Mutating a minibinder against a Dietzia FxLYD domain-containing protein

Target, the FxLYD domain-containing protein from an unclassified Dietzia: MRLFALVASTAFLLTACGESADDPGGSADGGAATPDSPAAVELVATGFGQQDGYVQGIAVVTSEDENAVGEFVTVSMNFLDSSGGILGTGDQVESMAWAGQELVLPVWFDLSSTPGAEVAEVDASVSISDYGMTRQVVDPIEPVASREIRANQYGGTTAVFELTNPSGADMNNARVGIVCYDQDEKINGGASDYPSLIAAGQTVLVEADVTTSGVPERCVAHTSYEQ

Starting binder: MLSEKAREALRQALREVLAGEDADQRTVSVSSDDPDEDYKFRLFPIRSDDGRIRVVLDFQRRKRGHQFAKRFVVDYPDELRDLLGLR

Predicted structure:
């Protein structure tokens, strides 16, 4: 009950945990970097998909600032109706793994308790931690287009990817942010996936159930990890 | 809905992370009573430049053709234990 309620109400879990983090609290960008200033980060794109009362927001963030590597990026997203009213909020945390990374932050929002409501727009803000992380810079992983898009048994869509671990070490903490696009190249949803161990130099299949508005034309997997 | 077995596995993973016996990640995979639903938790410690120890919790849920995941960073591991209903 408690953990299920905690899972079903991720906003409550975040409220108890996320506010205790020393997040910088402000939007990144615009200032000269100093030892006390957060690293510069840029919000590159946003979008969302909606299906079965679930909303998968998508934010894409990047930074060329080497001081962003190892720090935690937080995206806060508002989900808006067609009148600009806020239906709800969500957030996501990711870790910047290399400078220039296109970091994908899928932001989940459960709208099933508000029958008939539909998201028409999202807006987002981004912040980055200043913990002074000393993590090793890892080998970049290029985004990978879906090998296959197929119907799943629940009336939704599964996207299939071939993911390769390019490093010399086993990868047990991969996080896959998936962005899906419609025929007009607009983001129409995506998913997050946490695959199991990927042995050094191995390629695995990842099958992810995506949440999208309609059937996506293609999806792209962006993999991040730590050493 | 987490079983008591799953809750105990999470408590053990958290104890190991806080004890520093192994800095590697701990993973707990759990099944729900609902056969169309499962959960995964990944926990590991981090140490920032100021010497503070934080716990990263990566959570994933799959349910009926949808999946999402969320990362949490918690400065006070005892608070995380209380939040998850663990002792």

All structures and outcomes here are model predictions, untested by experiment.

Q: In the starting binder, the first reference, His66 contacts target Gln51, Tyr54 and Trp108 and hydrogen-bonds to Asp52 and Thr211, while Phe68 rests on target Trp108. Is p.His66Arg + p.Phe68Leu predicted to hurt binding?

A: No, it helps, and becomes the reference. Arg66 lies against target Tyr54 and Trp108, and Leu68 against Trp108. The pose shifts, and binder Ala69 and Arg71 gain backbone hydrogen bonds to target Ser192 and Tyr194, respectively. The strand may sit better, though neither mutation can be credited alone.

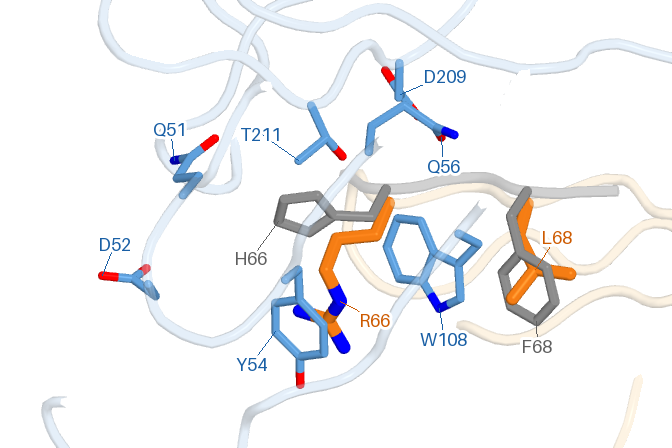
p.His66Arg + p.Phe68Leu near target Tyr54 and Trp108, with old side chains gray, new ones orange and target residues blue. Each close-up shows one of several predicted models, with close polar atoms joined by dashes; the text counts only contacts that most of the models share.

Q: Binder Arg61 grazes target Trp108. Binder Ala69 touches target Ser192 and Tyr194, its backbone bonding to Gln92 and Ser192. Where does p.Arg61Gln + p.Ala69Phe land relative to the reference?

A: Below it, by prediction. Gln61 makes no lasting contact. Phe69 reaches target Arg175 but loses the Ser192 bond as the pose shifts. The ring may crowd the site, though either mutation could be responsible.

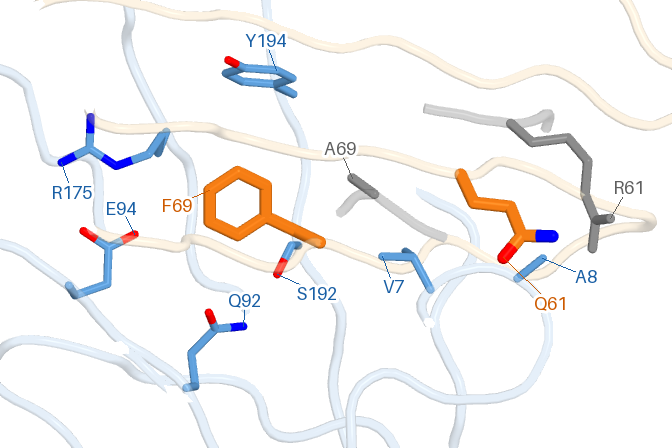
p.Arg61Gln + p.Ala69Phe with target Gln92, Arg175, Ser192 and Tyr194.

Q: Binder strand residue Gln60 touches target Tyr194 and hydrogen-bonds to its backbone. Would p.Gln60Val make predicted binding worse or better?

A: Worse. Valine still touches Tyr194, but its side chain cannot hydrogen-bond, a likely cause. Nearby binder bonds to target Ser192 and Asp193 also disappear.

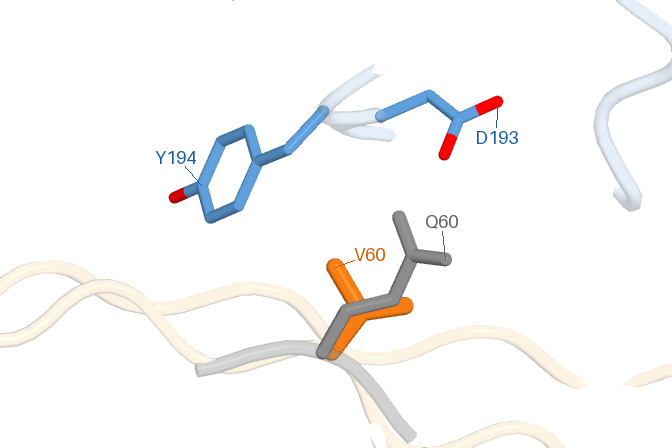
p.Gln60Val beside target Asp193 and Tyr194.

Q: Binder Arg71 contacts target Phe72, Val93 and Arg175, hydrogen-bonds to Ser95 and forms a salt bridge with Glu226. Which way does p.Arg71Asp shift predicted affinity?

A: Sharply downward. No reliable bound structure emerges. Short, negative aspartate probably cannot replace arginine's reach or its pairing with Glu226.

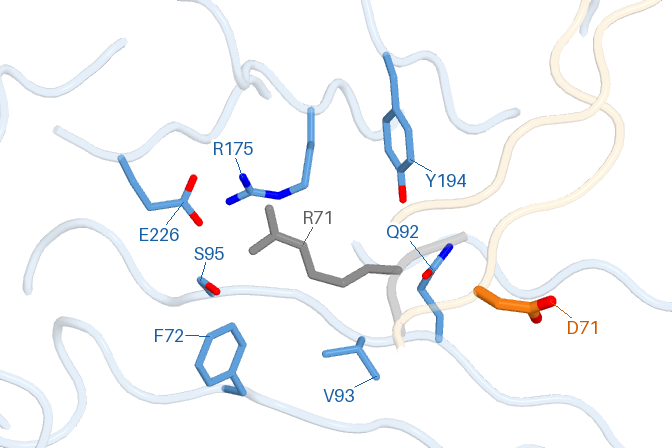
p.Arg71Asp, overlaid on the earlier pose, near target Ser95, Arg175 and Glu226.

Q: Binder Arg66 lies against target Tyr54 and Trp108. Does p.Arg66Tyr favor or disfavor predicted binding?

A: It does neither, and Arg66 stays. Tyrosine keeps both contacts and hydrogen-bonds to target Gln51 and Asp52, while binder Arg62 loses its salt bridge to target Asp193. Either large side chain seems to suit this aromatic patch.

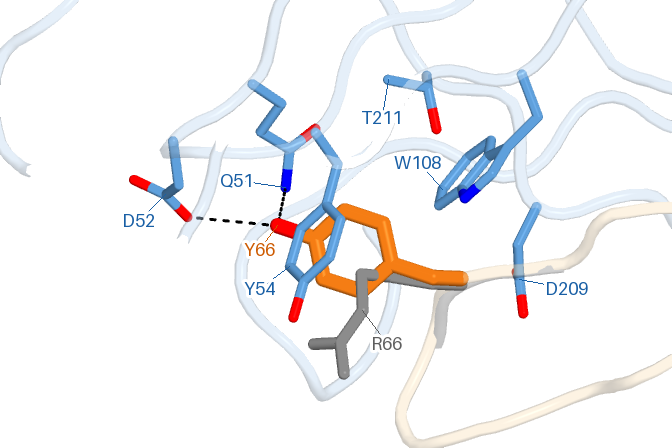
p.Arg66Tyr among target Gln51, Asp52, Tyr54 and Trp108.

Q: Binder strand residue Arg54 rests on target loop residue Tyr131. Is p.Arg54Trp expected to hurt binding?

A: Yes, it hurts. Tryptophan touches target Tyr131 and Met133, but the pose shifts and binder Asp49 loses its backbone bond to Tyr131. This spot may prefer a flexible, charged side chain.

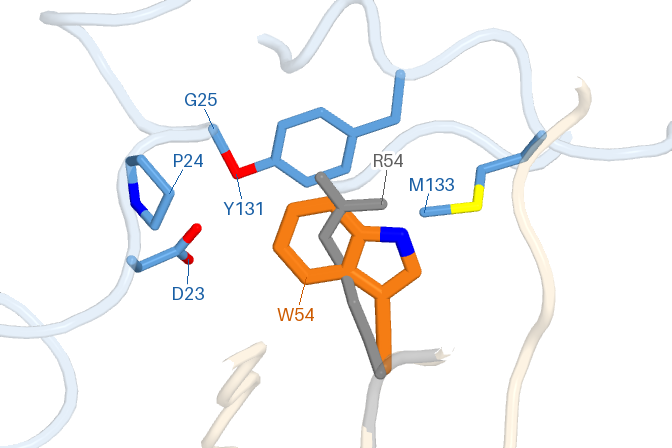
p.Arg54Trp near target Tyr131 and Met133, with the old binder overlaid on the new pose.

Q: Binder Arg47 skims target Met133, and binder Lys70 forms a salt bridge with target Asp91. Where does p.Arg47Gln + p.Lys70Glu land against the reference?

A: Below it, in the model. Gln47 has no stable contact, and Glu70 keeps only a backbone bond to target Tyr194. Reversing the charge beside Asp91 is the likelier cause, though it is not tested alone.

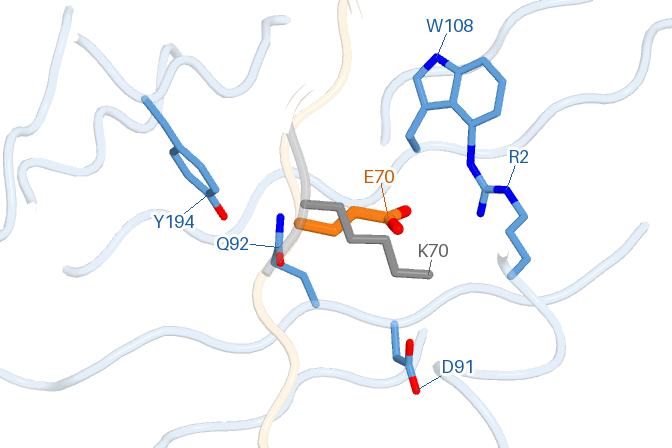
p.Lys70Glu near target Asp91 and Tyr194.

Q: Binder loop residue Asp49 touches target Gly132 and bonds backbone to backbone with Tyr131. Would p.Asp49Ser make modelled binding worse or better?

A: Neither, so Asp49 stays. Serine keeps both contacts and adds a hydrogen bond to the Tyr131 backbone, suggesting that the negative charge is dispensable.

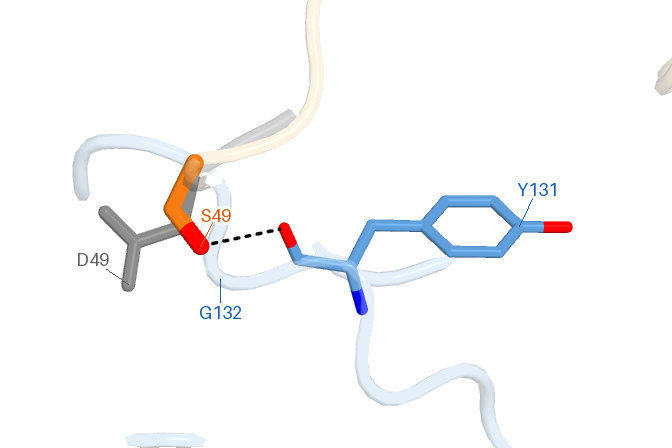
p.Asp49Ser beside target Tyr131 and Gly132, with the old binder overlaid on the new pose.

Q: Binder strand residue Ser48 rests against target Tyr131. In which direction does p.Ser48Leu move computed affinity?

A: Upward, and this variant becomes the reference. Leu48 has no persistent target contact, binder Asp49 loses its contacts, and binder Arg71 leaves target Phe72. The contacts do not explain the gain.

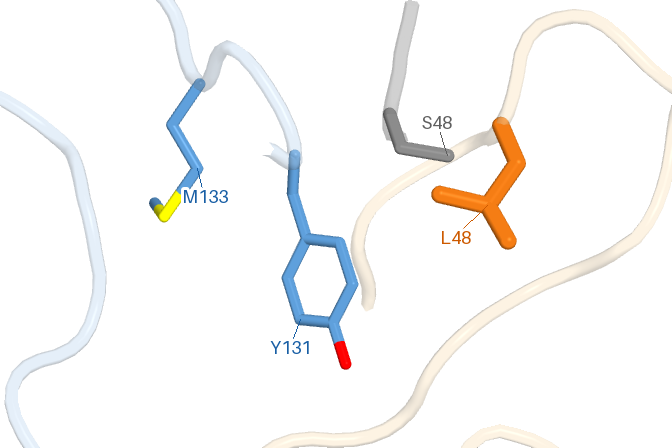
p.Ser48Leu near target Tyr131 and Met133.

Q: Binder Asp49 now makes no lasting target contact. Does p.Asp49Arg favor or disfavor predicted binding?

A: It disfavors binding. Arginine forms a salt bridge with target Asp130 and contacts Tyr131 and Gly132, so the added contacts leave the loss unexplained.

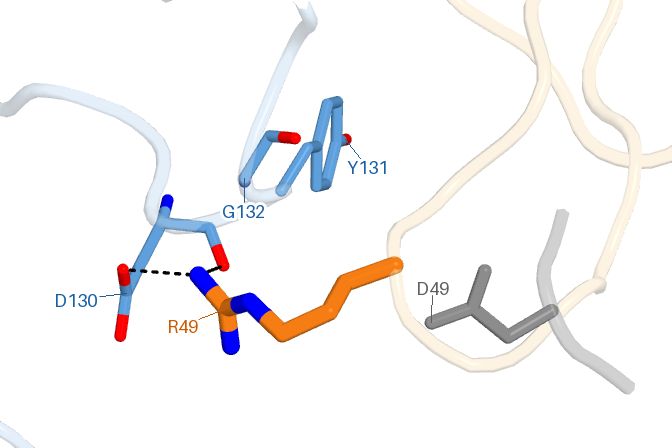
p.Asp49Arg near target Asp130 and Tyr131, with the old binder overlaid on the new pose.

Q: Binder Asp49 is free, while binder Gln67 hydrogen-bonds to target Asp193 and the backbones of Ser192 and Asp209. Is p.Asp49Arg + p.Gln67Thr predicted to hurt binding?

A: Yes, it hurts. Arg49 contacts target Tyr131 and Gly132, while Thr67 only brushes glutamine's partners. Threonine is probably too short, but p.Asp49Arg is already unfavorable alone.

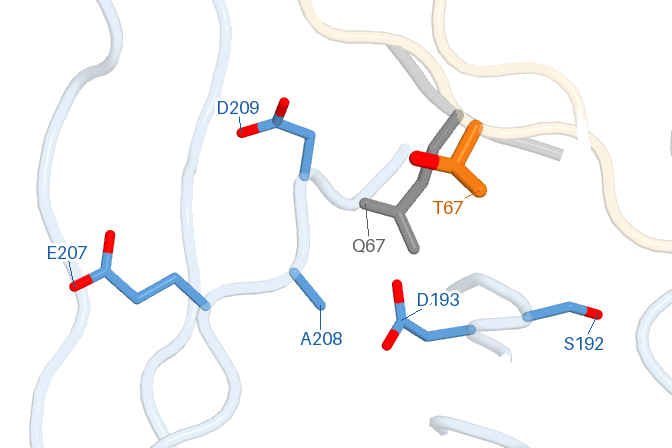
p.Gln67Thr among target Ser192, Asp193 and Asp209.

Q: Binder Gln67 holds those same bonds, and binder helix residue Pro77 has no regular target contact. Where does p.Gln67Thr + p.Pro77Leu land relative to the reference?

A: Below it, as predicted by the model. The pose shifts, Leu77 finds no lasting partner, and Thr67 just grazes target Ser192 and Asp193. Losing glutamine's bonds fits both threonine variants, though neither isolates it.

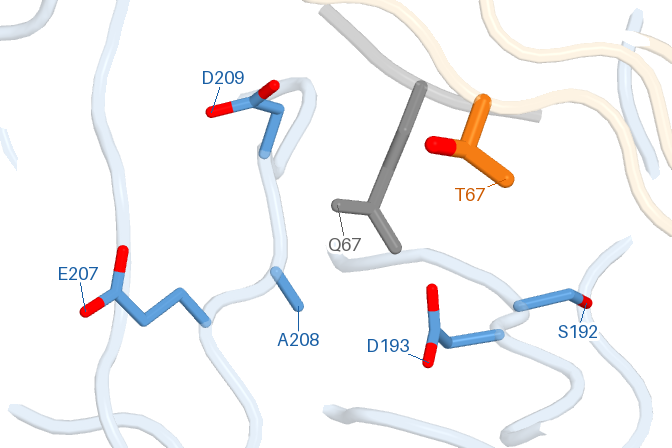
p.Gln67Thr near target Ser192, Asp193 and Ala208.

Q: Binder Arg54 now only skims target Tyr131. Would p.Arg54Phe make predicted binding worse or better?

A: Worse. Phenylalanine settles against Tyr131, yet like tryptophan it may be a poor exchange for a flexible, charged side chain.

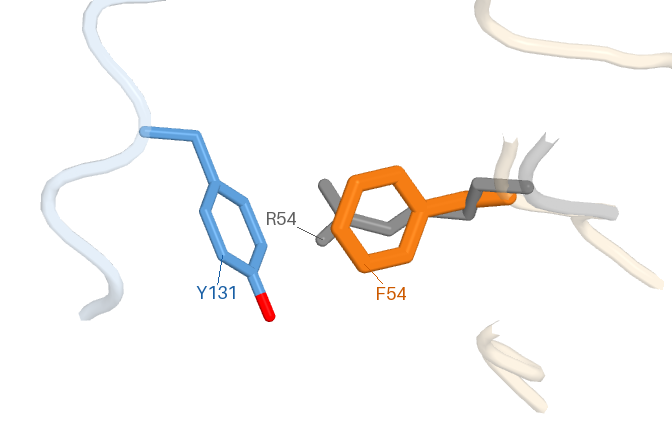
p.Arg54Phe beside target Tyr131.

Q: Binder Arg71 touches target Val93 and Arg175 and bonds to Ser95 and Glu226. Which way does p.Arg71Met shift predicted affinity?

A: Steeply downward. Methionine contacts target Phe72, Val93 and Arg175 but loses the Ser95 bond, the Glu226 salt bridge and a backbone bond to Tyr194. With the aspartate result, this suggests that arginine's positive, hydrogen-bonding tip matters, even beside positive Arg175.

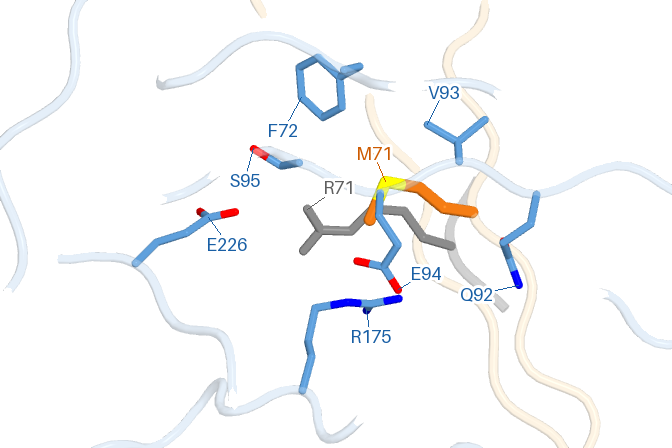
p.Arg71Met among target Val93, Ser95, Arg175 and Glu226.

Q: Binder Arg54 lightly brushes target Tyr131. Does p.Arg54Leu favor or disfavor modelled binding?

A: It disfavors binding, although leucine rests on Tyr131. All three hydrophobic replacements fare worse, perhaps because arginine offers solvation or longer-range attraction to this acidic target.

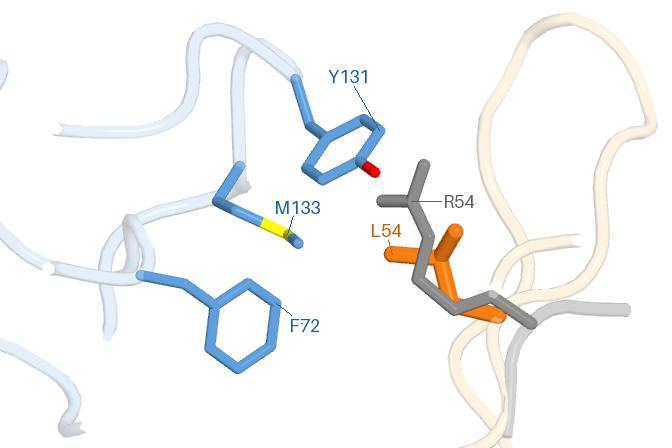
p.Arg54Leu near target Phe72, Tyr131 and Met133.

Q: Binder Asp49 has no stable partner, and binder Ala69 nestles against target Ser192 and Tyr194. Is p.Asp49Arg + p.Ala69Gly expected to hurt binding?

A: Yes, it hurts. The pose shifts and Arg49 bonds backbone to backbone with target Tyr131. Gly69 keeps its backbone bonds but loses alanine's packing. Alanine may be the best-fitting size, though p.Asp49Arg could explain the drop by itself.

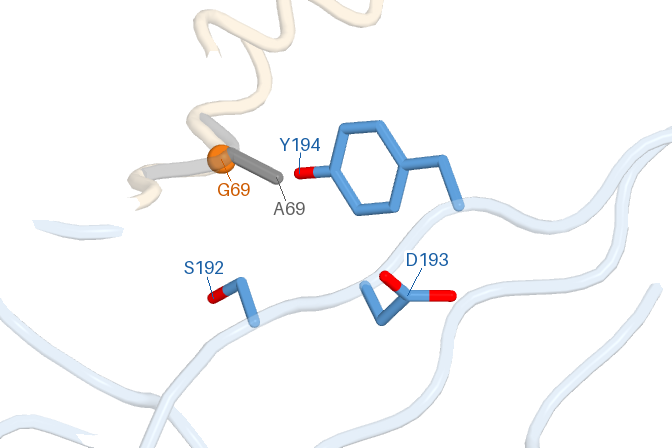
p.Ala69Gly beside target Ser192, Asp193 and Tyr194.

Q: Binder Asp49 is unpaired, and binder strand residue Val73 rests on target Phe72. Where does p.Asp49Arg + p.Val73Ile land against the reference?

A: Below it, by prediction. Arg49 bonds to the target backbone at Asp130 and Tyr131, and Ile73 extends to target Val93 and Tyr131. The contacts do not explain the drop, and isoleucine's own effect is unknown.

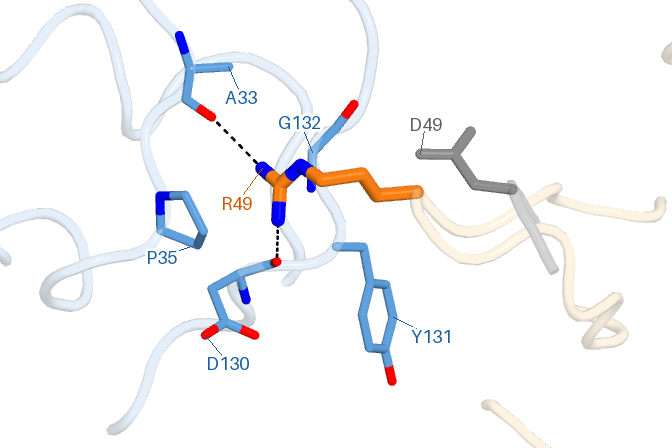
p.Asp49Arg near target Asp130 and Tyr131, with the old binder overlaid on the new pose.

The best design carries p.Ser48Leu + p.His66Arg + p.Phe68Leu and is predicted to bind far better than the start, with a confidently modelled interface.

Final binder: MLSEKAREALRQALREVLAGEDADQRTVSVSSDDPDEDYKFRLFPIRLDDGRIRVVLDFQRRKRGRQLAKRFVVDYPDELRDLLGLR

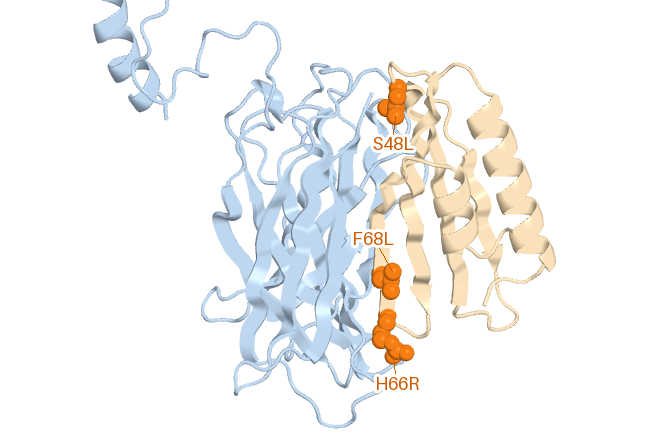
The final complex, with the target pale blue, the binder pale orange and side chains that differ from the start as orange spheres.

The predictions favor a binder strand, residues 66 to 73, with backbone bonds to target Gln92, Ser192 and Tyr194. The strongest preference is for binder Arg71, reaching target Ser95 and Glu226. Binder Gln60 supplies a hydrogen bond to the target Tyr194 backbone. Less certainly, since they change only in pairs, the binder wants glutamine at 67 for target Asp193 and its neighbors, small alanine at 69, and positive lysine at 70 for target Asp91.

The target's Tyr54 and Trp108 patch accepts arginine or tyrosine at binder position 66, alongside leucine at 68. Leucine is also favored at binder position 48, for unclear reasons. The predictions argue against removing the polar groups of binder Arg71 or Gln60, and against chasing contacts with the target Tyr131 loop through hydrophobic residues at binder position 54 or arginine at 49.